The target is Late endosomal/lysosomal adaptor and MAPK and MTOR activator 5, from Hanseniaspora.

Target sequence: MSVDLQQIDLTKLIPHAIGHIAFDENKKIVNCSGIGIERSKNLEEIDQLNDIEVEDNFALIEQGPVKIYIYRNEGQTVAVYSYTGN

Starting nanobody, numbered sequentially along the chain: QVQLQESGGGLVQAGGSLRLSCAASGTSSSPFLMGWYRQAPGKEREFVATIFSNGIPNYADSVKGRFTISRDNAKNTVYLQMNSLKPEDTAVYYCAVAVFGVTSFAYWGQGTQVTVSS

Every structure and outcome here is a model's prediction, and none has been checked by experiment.

## Positions 56 and 101

The binder's I56, in CDR2, rests on target Y69, while the backbone of G101, in CDR3, hydrogen-bonds to target Q76. What does I56->Y + G101->P do?

The mutant ranks about the same, so the starting design remains the template. Y56 reaches target F58 and L60 as well, but P101 loses the hydrogen bond; gain and loss may cancel.

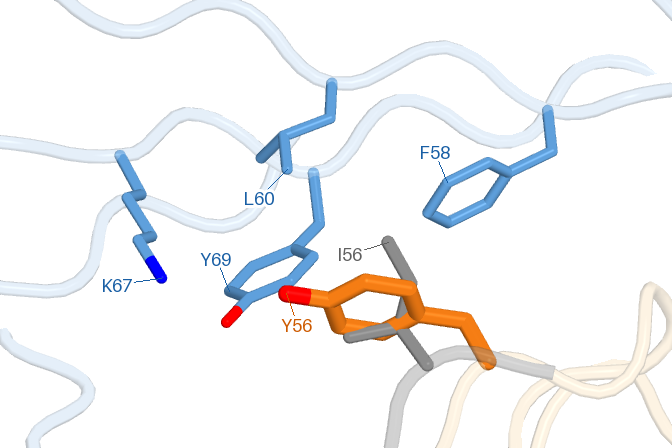
I56->Y beside target F58, L60 and Y69, with the old side chain gray, the new orange and the target blue. In every panel, a dashed line is a polar contact in that particular model; the discussion ignores those that don't recur across predictions.

## Positions 56 and 58

Binder I56 contacts target Y69, and binder N58 lies against target P15. How about I56->Y + N58->L?

Predicted affinity increases, and this becomes the template. Y56 covers target F58 and L60, and L58 bridges P15 and Y69, although G101 loses its hydrogen bond. Nonpolar side chains probably suit this largely hydrophobic patch.

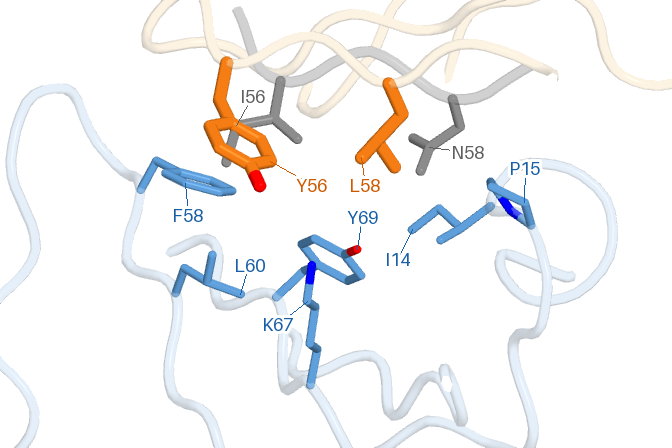
I56->Y + N58->L near target P15, F58, L60 and Y69.

## Positions 100 and 105

In CDR3, F100 sits on target Y71 and V78, and F105 on target D4 and Q6. What follows from F100->M + F105->Y?

The ranking hardly moves, and the template stays. M100 keeps both partners, while Y105 only grazes target L5 and I8. A flexible hydrophobic chain can apparently replace the ring at 100.

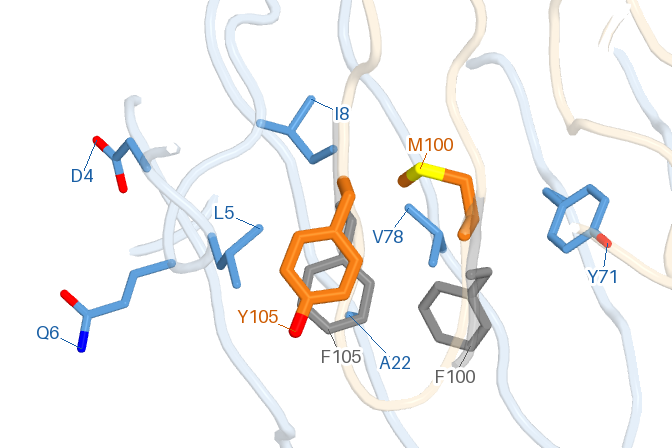
F100->M + F105->Y near target D4, Q6, Y71 and V78.

## Positions 50 and 105

Binder T50 just brushes target L13, and F105 leans on target D4 and Q6. Where does T50->W + F105->V lead?

It ranks far worse, and the model cannot place the binder with confidence. Tryptophan may be too bulky at 50, but no contacts are available to show it.

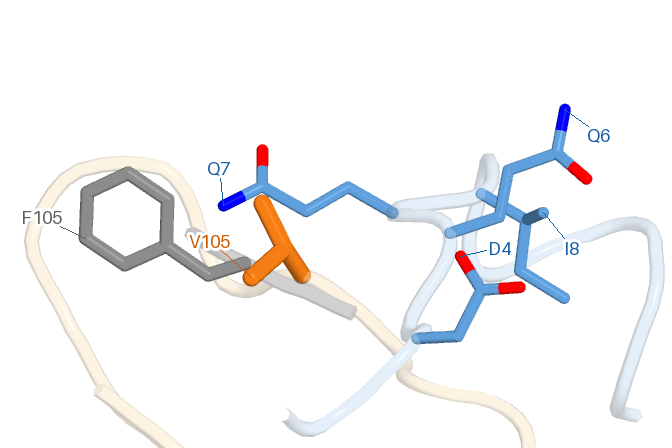
F105->V with target D4, Q6, Q7 and I8.

## Positions 100, 104 and 107

Binder F100 contacts target Y71 and V78. S104 skims the target around Q7 and N31, and Y107 skims D4. Does F100->I + S104->R + Y107->A matter?

Predicted affinity is essentially unchanged, so nothing is kept. I100 holds the same partners and adds a backbone hydrogen bond to target N73; R104 and A107 stay peripheral. Again, a nonpolar residue seems sufficient at 100.

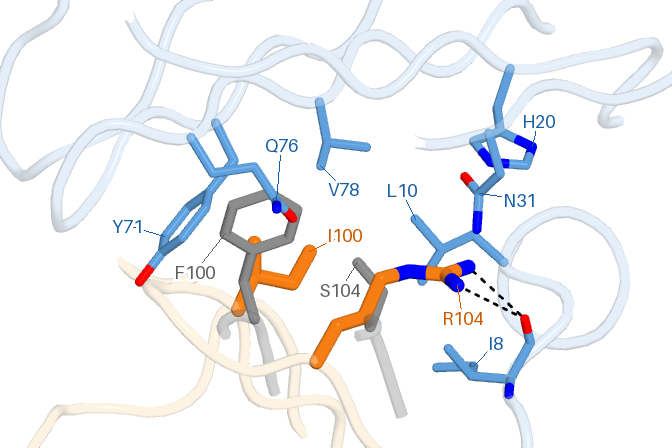
F100->I + S104->R near target N31, Y71, Q76 and V78.

## Positions 100 and 104

With binder F100 still on target Y71 and V78, and S104 in faint contact, what about F100->R + S104->N?

This mutant ranks worse. The binder shifts, R100 scarcely reaches target Y71, and N104 finds no stable partner. A charge probably fits poorly where methionine and isoleucine are tolerated.

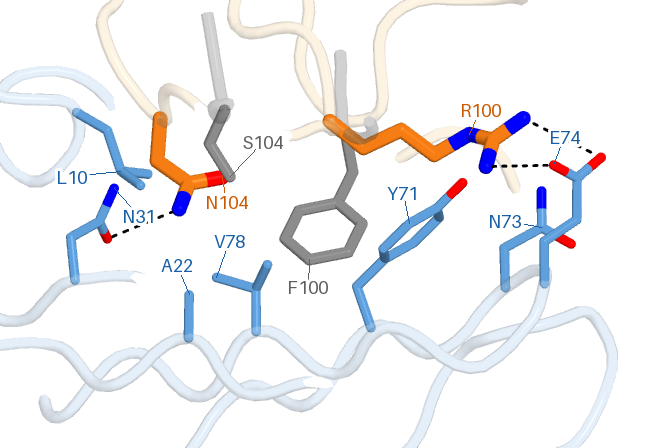
F100->R + S104->N near target N31, Y71 and V78.

## Positions 32, 56 and 100

The binder's F32, in CDR1, contacts target L10, I14 and Y71; Y56 covers F58 and L60; F100 meets Y71 and V78. What comes of F32->N + Y56->L + F100->H?

Predicted affinity decreases sharply, and no reliable binding arrangement emerges. Replacing these rings together likely removes too much hydrophobic contact, though no single mutation can be blamed.

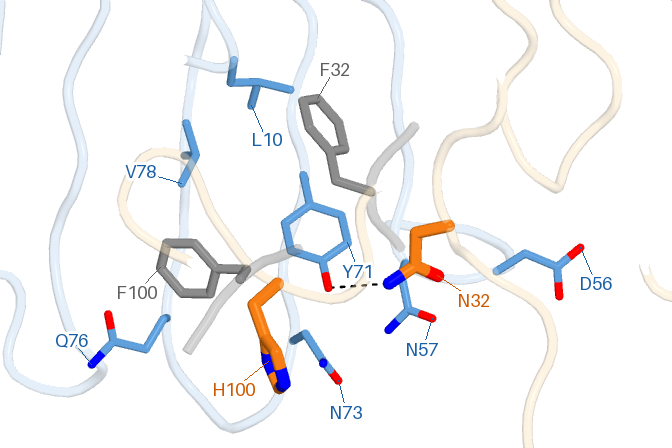
F32->N + F100->H with target L10, Y71 and V78.

## Positions 98 and 101

Binder A98 hardly reaches target L10 and L13, and G101 now only brushes target Q76. How does A98->V + G101->P fare?

It ranks better and becomes the template. V98 meets target I8, while P101 remains marginal. Binder F100 moves to target N73 and E74, and V102 takes over Y71. Valine may fill a gap while proline stiffens the loop, this time with no hydrogen bond to lose.

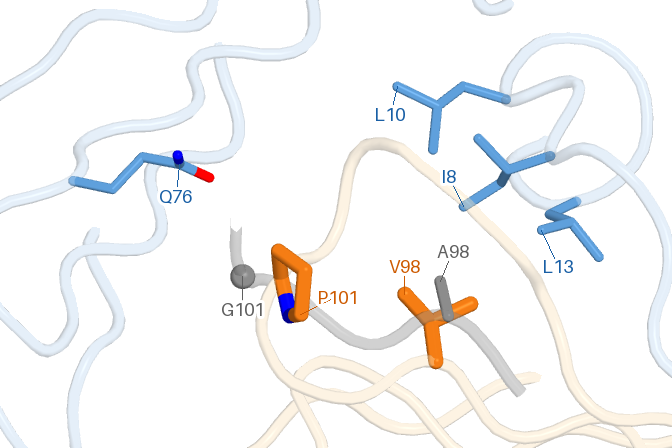
A98->V + G101->P near target I8, L10, L13 and Q76.

## Positions 58, 105 and 106

Binder L58 spans target P15 and Y69, F105 lies along target L5 to Q7, and A106 bonds backbone to backbone with target Q6. What happens with L58->Y + F105->L + A106->L?

The ranking falls steeply, with no trustworthy placement of the binder. Larger residues at 58 or 106 might crowd the interface, but the cause is unresolved.

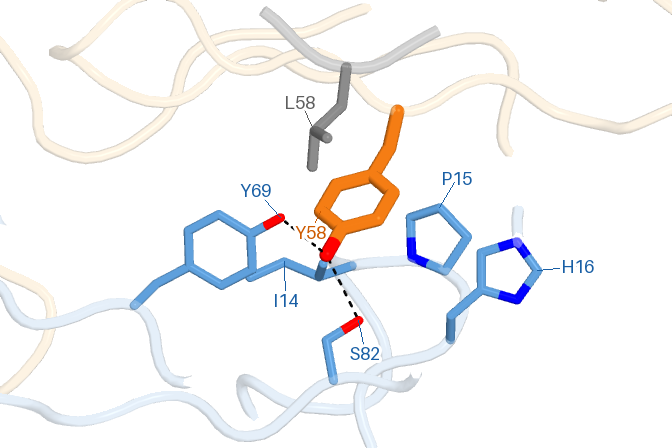
L58->Y with target I14, P15 and Y69.

## Positions 53, 102 and 105

Binder S53 hydrogen-bonds to the backbone of target D56, V102 contacts target Y71 and V78, and F105 lines L5 to Q7. And S53->G + V102->L + F105->S?

Predicted affinity increases, giving a new template. The binder resettles: L102 contacts target I8 and V78, and its backbone hydrogen-bonds to N31 and Q76. Binder F32 trades target I14 for L10 and V78, and S29 gains E74. G53 and S105 make little contact, so better anchoring at 102 is a plausible, though not isolated, cause.

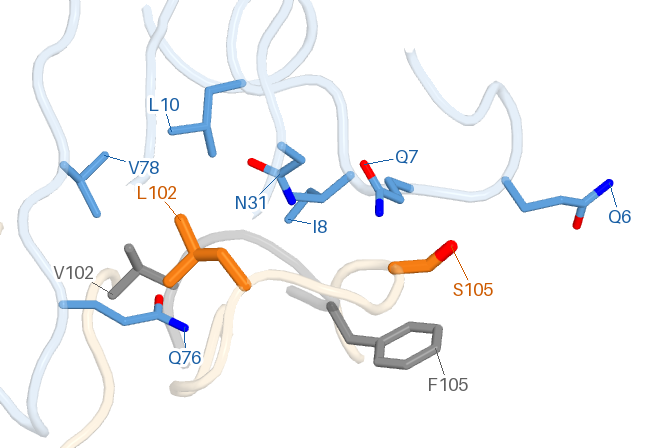
V102->L + F105->S near target I8, N31, Q76 and V78.

## Positions 54 and 103

Binder N54 rests on target D56 and F58, while T103 skims target Q7, V30 and N31. What is the effect of N54->S + T103->I?

The mutant ranks much worse. S54 keeps its partners and I103 grazes target I8, but binder L102 loses its bond to N31, and S29 and F100 leave E74. A disturbed CDR3 may be responsible.

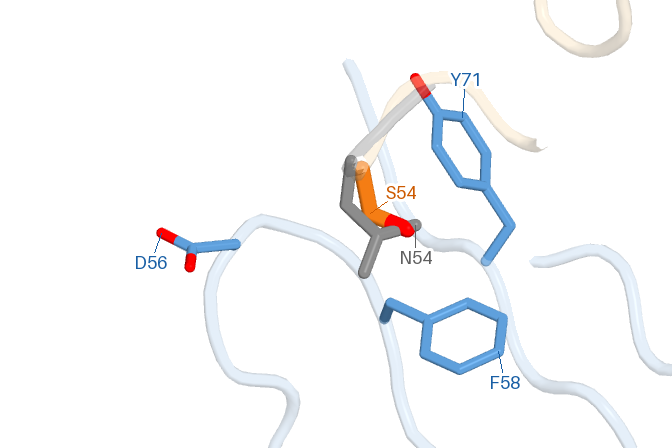
N54->S beside target D56, F58 and Y71.

## Positions 29, 52 and 102

Binder S29 touches target E74, F52 covers F58 and Y69, and L102 engages I8, V78, N31 and Q76. What should we expect of S29->N + F52->M + L102->H?

A large decrease in predicted affinity follows. The binder shifts, N29 nearly leaves target E74, M52 retains only F58, and H102 has no lasting contact. Polar histidine probably suits the leucine's nonpolar site poorly.

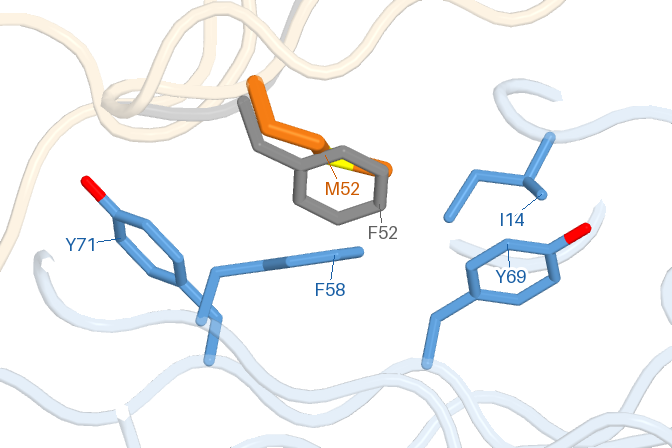
F52->M beside target I14, F58 and Y69.

## Positions 33, 101 and 104

Binder L33 contacts target I14, whereas P101 and S104 merely brush Q76 and I8, respectively. How will L33->F + P101->M + S104->D turn out?

It ranks far worse. F33 adds target L10 and L13, and D104 hydrogen-bonds to N31, with M101 still marginal. Yet binder F32 loses L10 and V98 loses I8, so the new contacts may displace more useful ones.

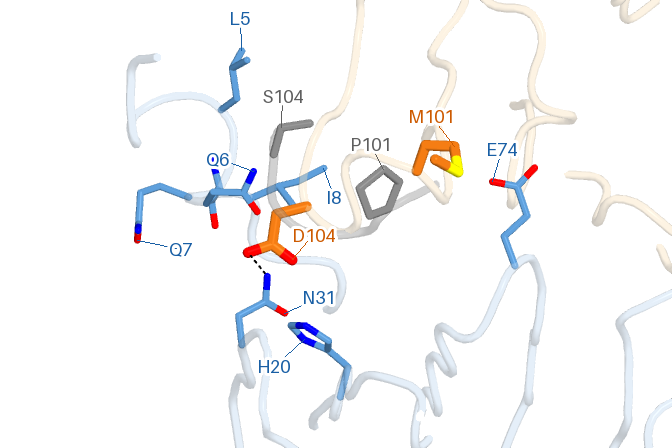
P101->M + S104->D near target I8, N31 and E74, with the old binder overlaid on the new pose.

## Positions 58 and 104

Binder L58 bridges target P15 and Y69, and S104 grazes target I8. What does L58->W + S104->V bring?

Predicted affinity decreases. W58 keeps target Y69 but exchanges P15 for I14, and V104 stays peripheral. Together with the tyrosine mutant, this suggests that large rings fit 58 less well than leucine.

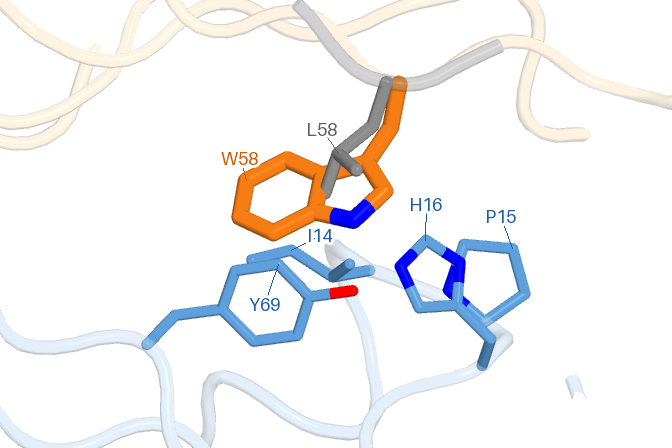
L58->W beside target I14, P15 and Y69.

## Positions 56 and 103

Binder Y56 now lies on target F58 and Y69, and T103 skims Q7, V30 and N31. What about Y56->D + T103->S?

This one ranks much worse. D56 scarcely meets target F58, S103 remains marginal, and binder F52, N54 and L58 each lose a partner. A charge on this aromatic patch likely loosens CDR2.

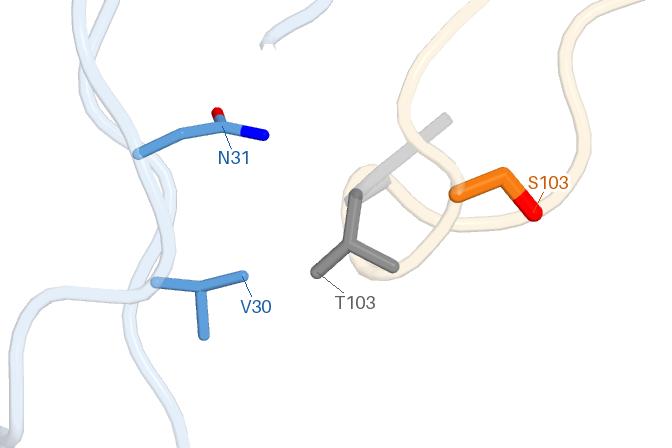
T103->S beside target V30 and N31.

## Positions 54, 100 and 101

Binder N54 contacts target D56 and F58; F100 nestles among target Y71, N73, E74, Q76 and V78; P101 brushes Q76. Where does N54->S + F100->P + P101->G land?

Predicted affinity decreases greatly. In a shifted complex, S54 keeps only target F58 and P100 only Y71. G101 regains its backbone bond to Q76, which apparently cannot offset the lost packing.

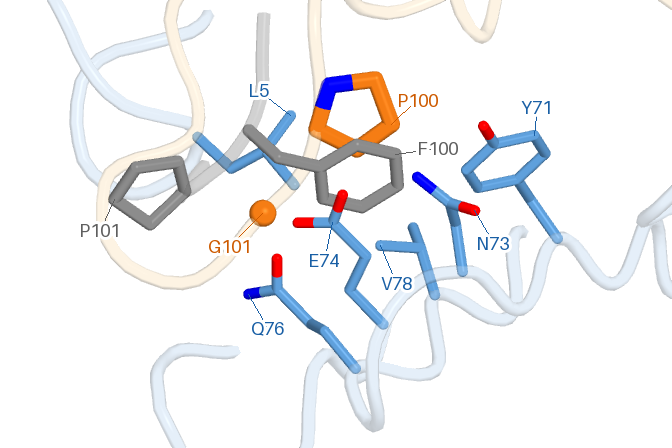
F100->P + P101->G near target Y71, N73, E74, Q76 and V78.

## Positions 101 and 102

Binder P101 grazes target Q76, while L102 contacts I8 and V78 and bonds to N31 and Q76. What does P101->G + L102->P do?

The mutant ranks far worse. The binder shifts, and both new residues make only faint contact, near target V30. Proline lacks both leucine's reach and a backbone NH, which probably undoes the anchor at 102.

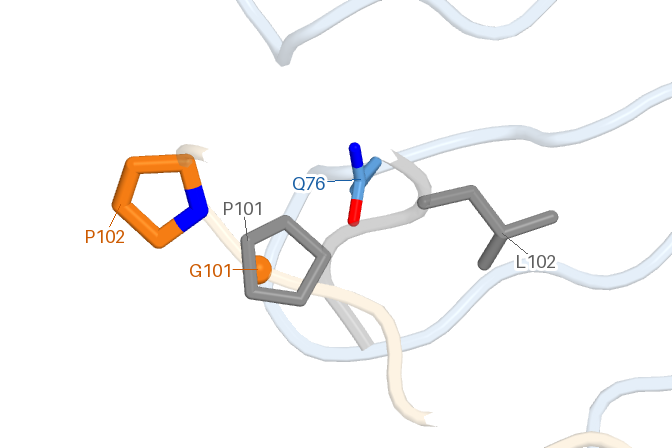
P101->G + L102->P near target Q76, with the old binder overlaid on the new pose.

## Positions 53 and 56

Binder G53 just reaches target Y71, and Y56 covers F58 and Y69. How does G53->D + Y56->F compare?

It ranks far worse, and the model settles on no credible complex. Phenylalanine preserves the ring, so the charge at 53 is the likelier culprit, though neither is tested alone.

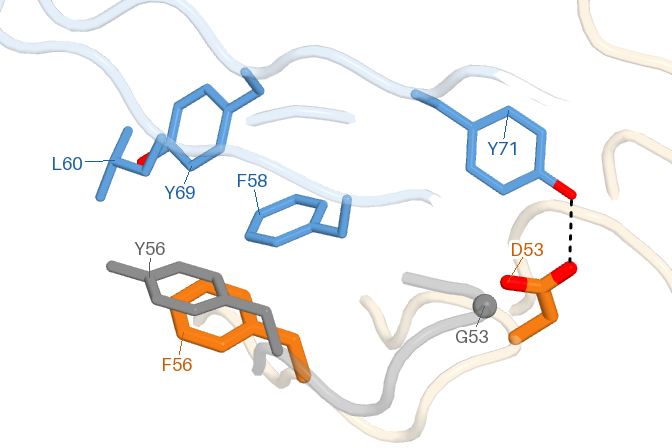
G53->D + Y56->F with target F58, Y69 and Y71.

## What the target wants

The best design carries S53->G + I56->Y + N58->L + A98->V + G101->P + V102->L + F105->S. It ranks far better than the start, with moderate confidence in its predicted interface.

Final sequence: QVQLQESGGGLVQAGGSLRLSCAASGTSSSPFLMGWYRQAPGKEREFVATIFGNGYPLYADSVKGRFTISRDNAKNTVYLQMNSLKPEDTAVYYCAVVVFPLTSSAYWGQGTQVTVSS

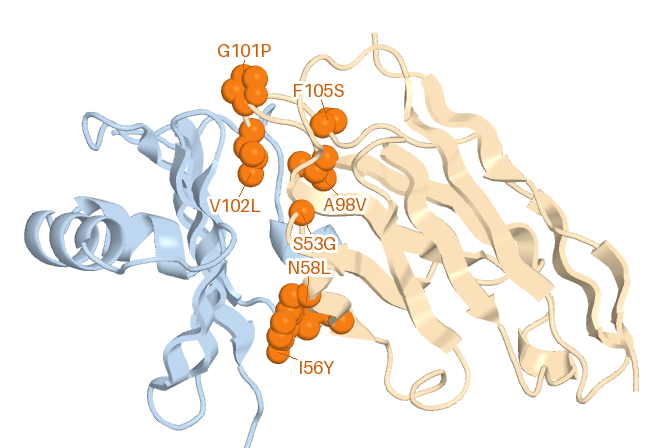
The final complex, with the target pale blue, the binder pale orange and mutated side chains as orange spheres.

The predictions favor hydrophobic cover for two target patches. Over target P15, F58 and Y69, they favor binder rings at 52 and 56 and leucine at 58. Over target I8, L10, Y71 and V78, they favor phenylalanine at 32, valine at 98, a sizeable nonpolar residue at 100, and leucine at 102, with its backbone free to bond to target N31 and Q76. Binder L33 and the framework's Y37, F47 and W108 cover target L13 to P15.

Because the mutations come in groups, the cautions are inferences. The predictions disfavor charge at binder positions 53, 56 and 100, large rings at 50 and 58, proline at 100 or 102, and replacing N54, P101 or T103 in the final design.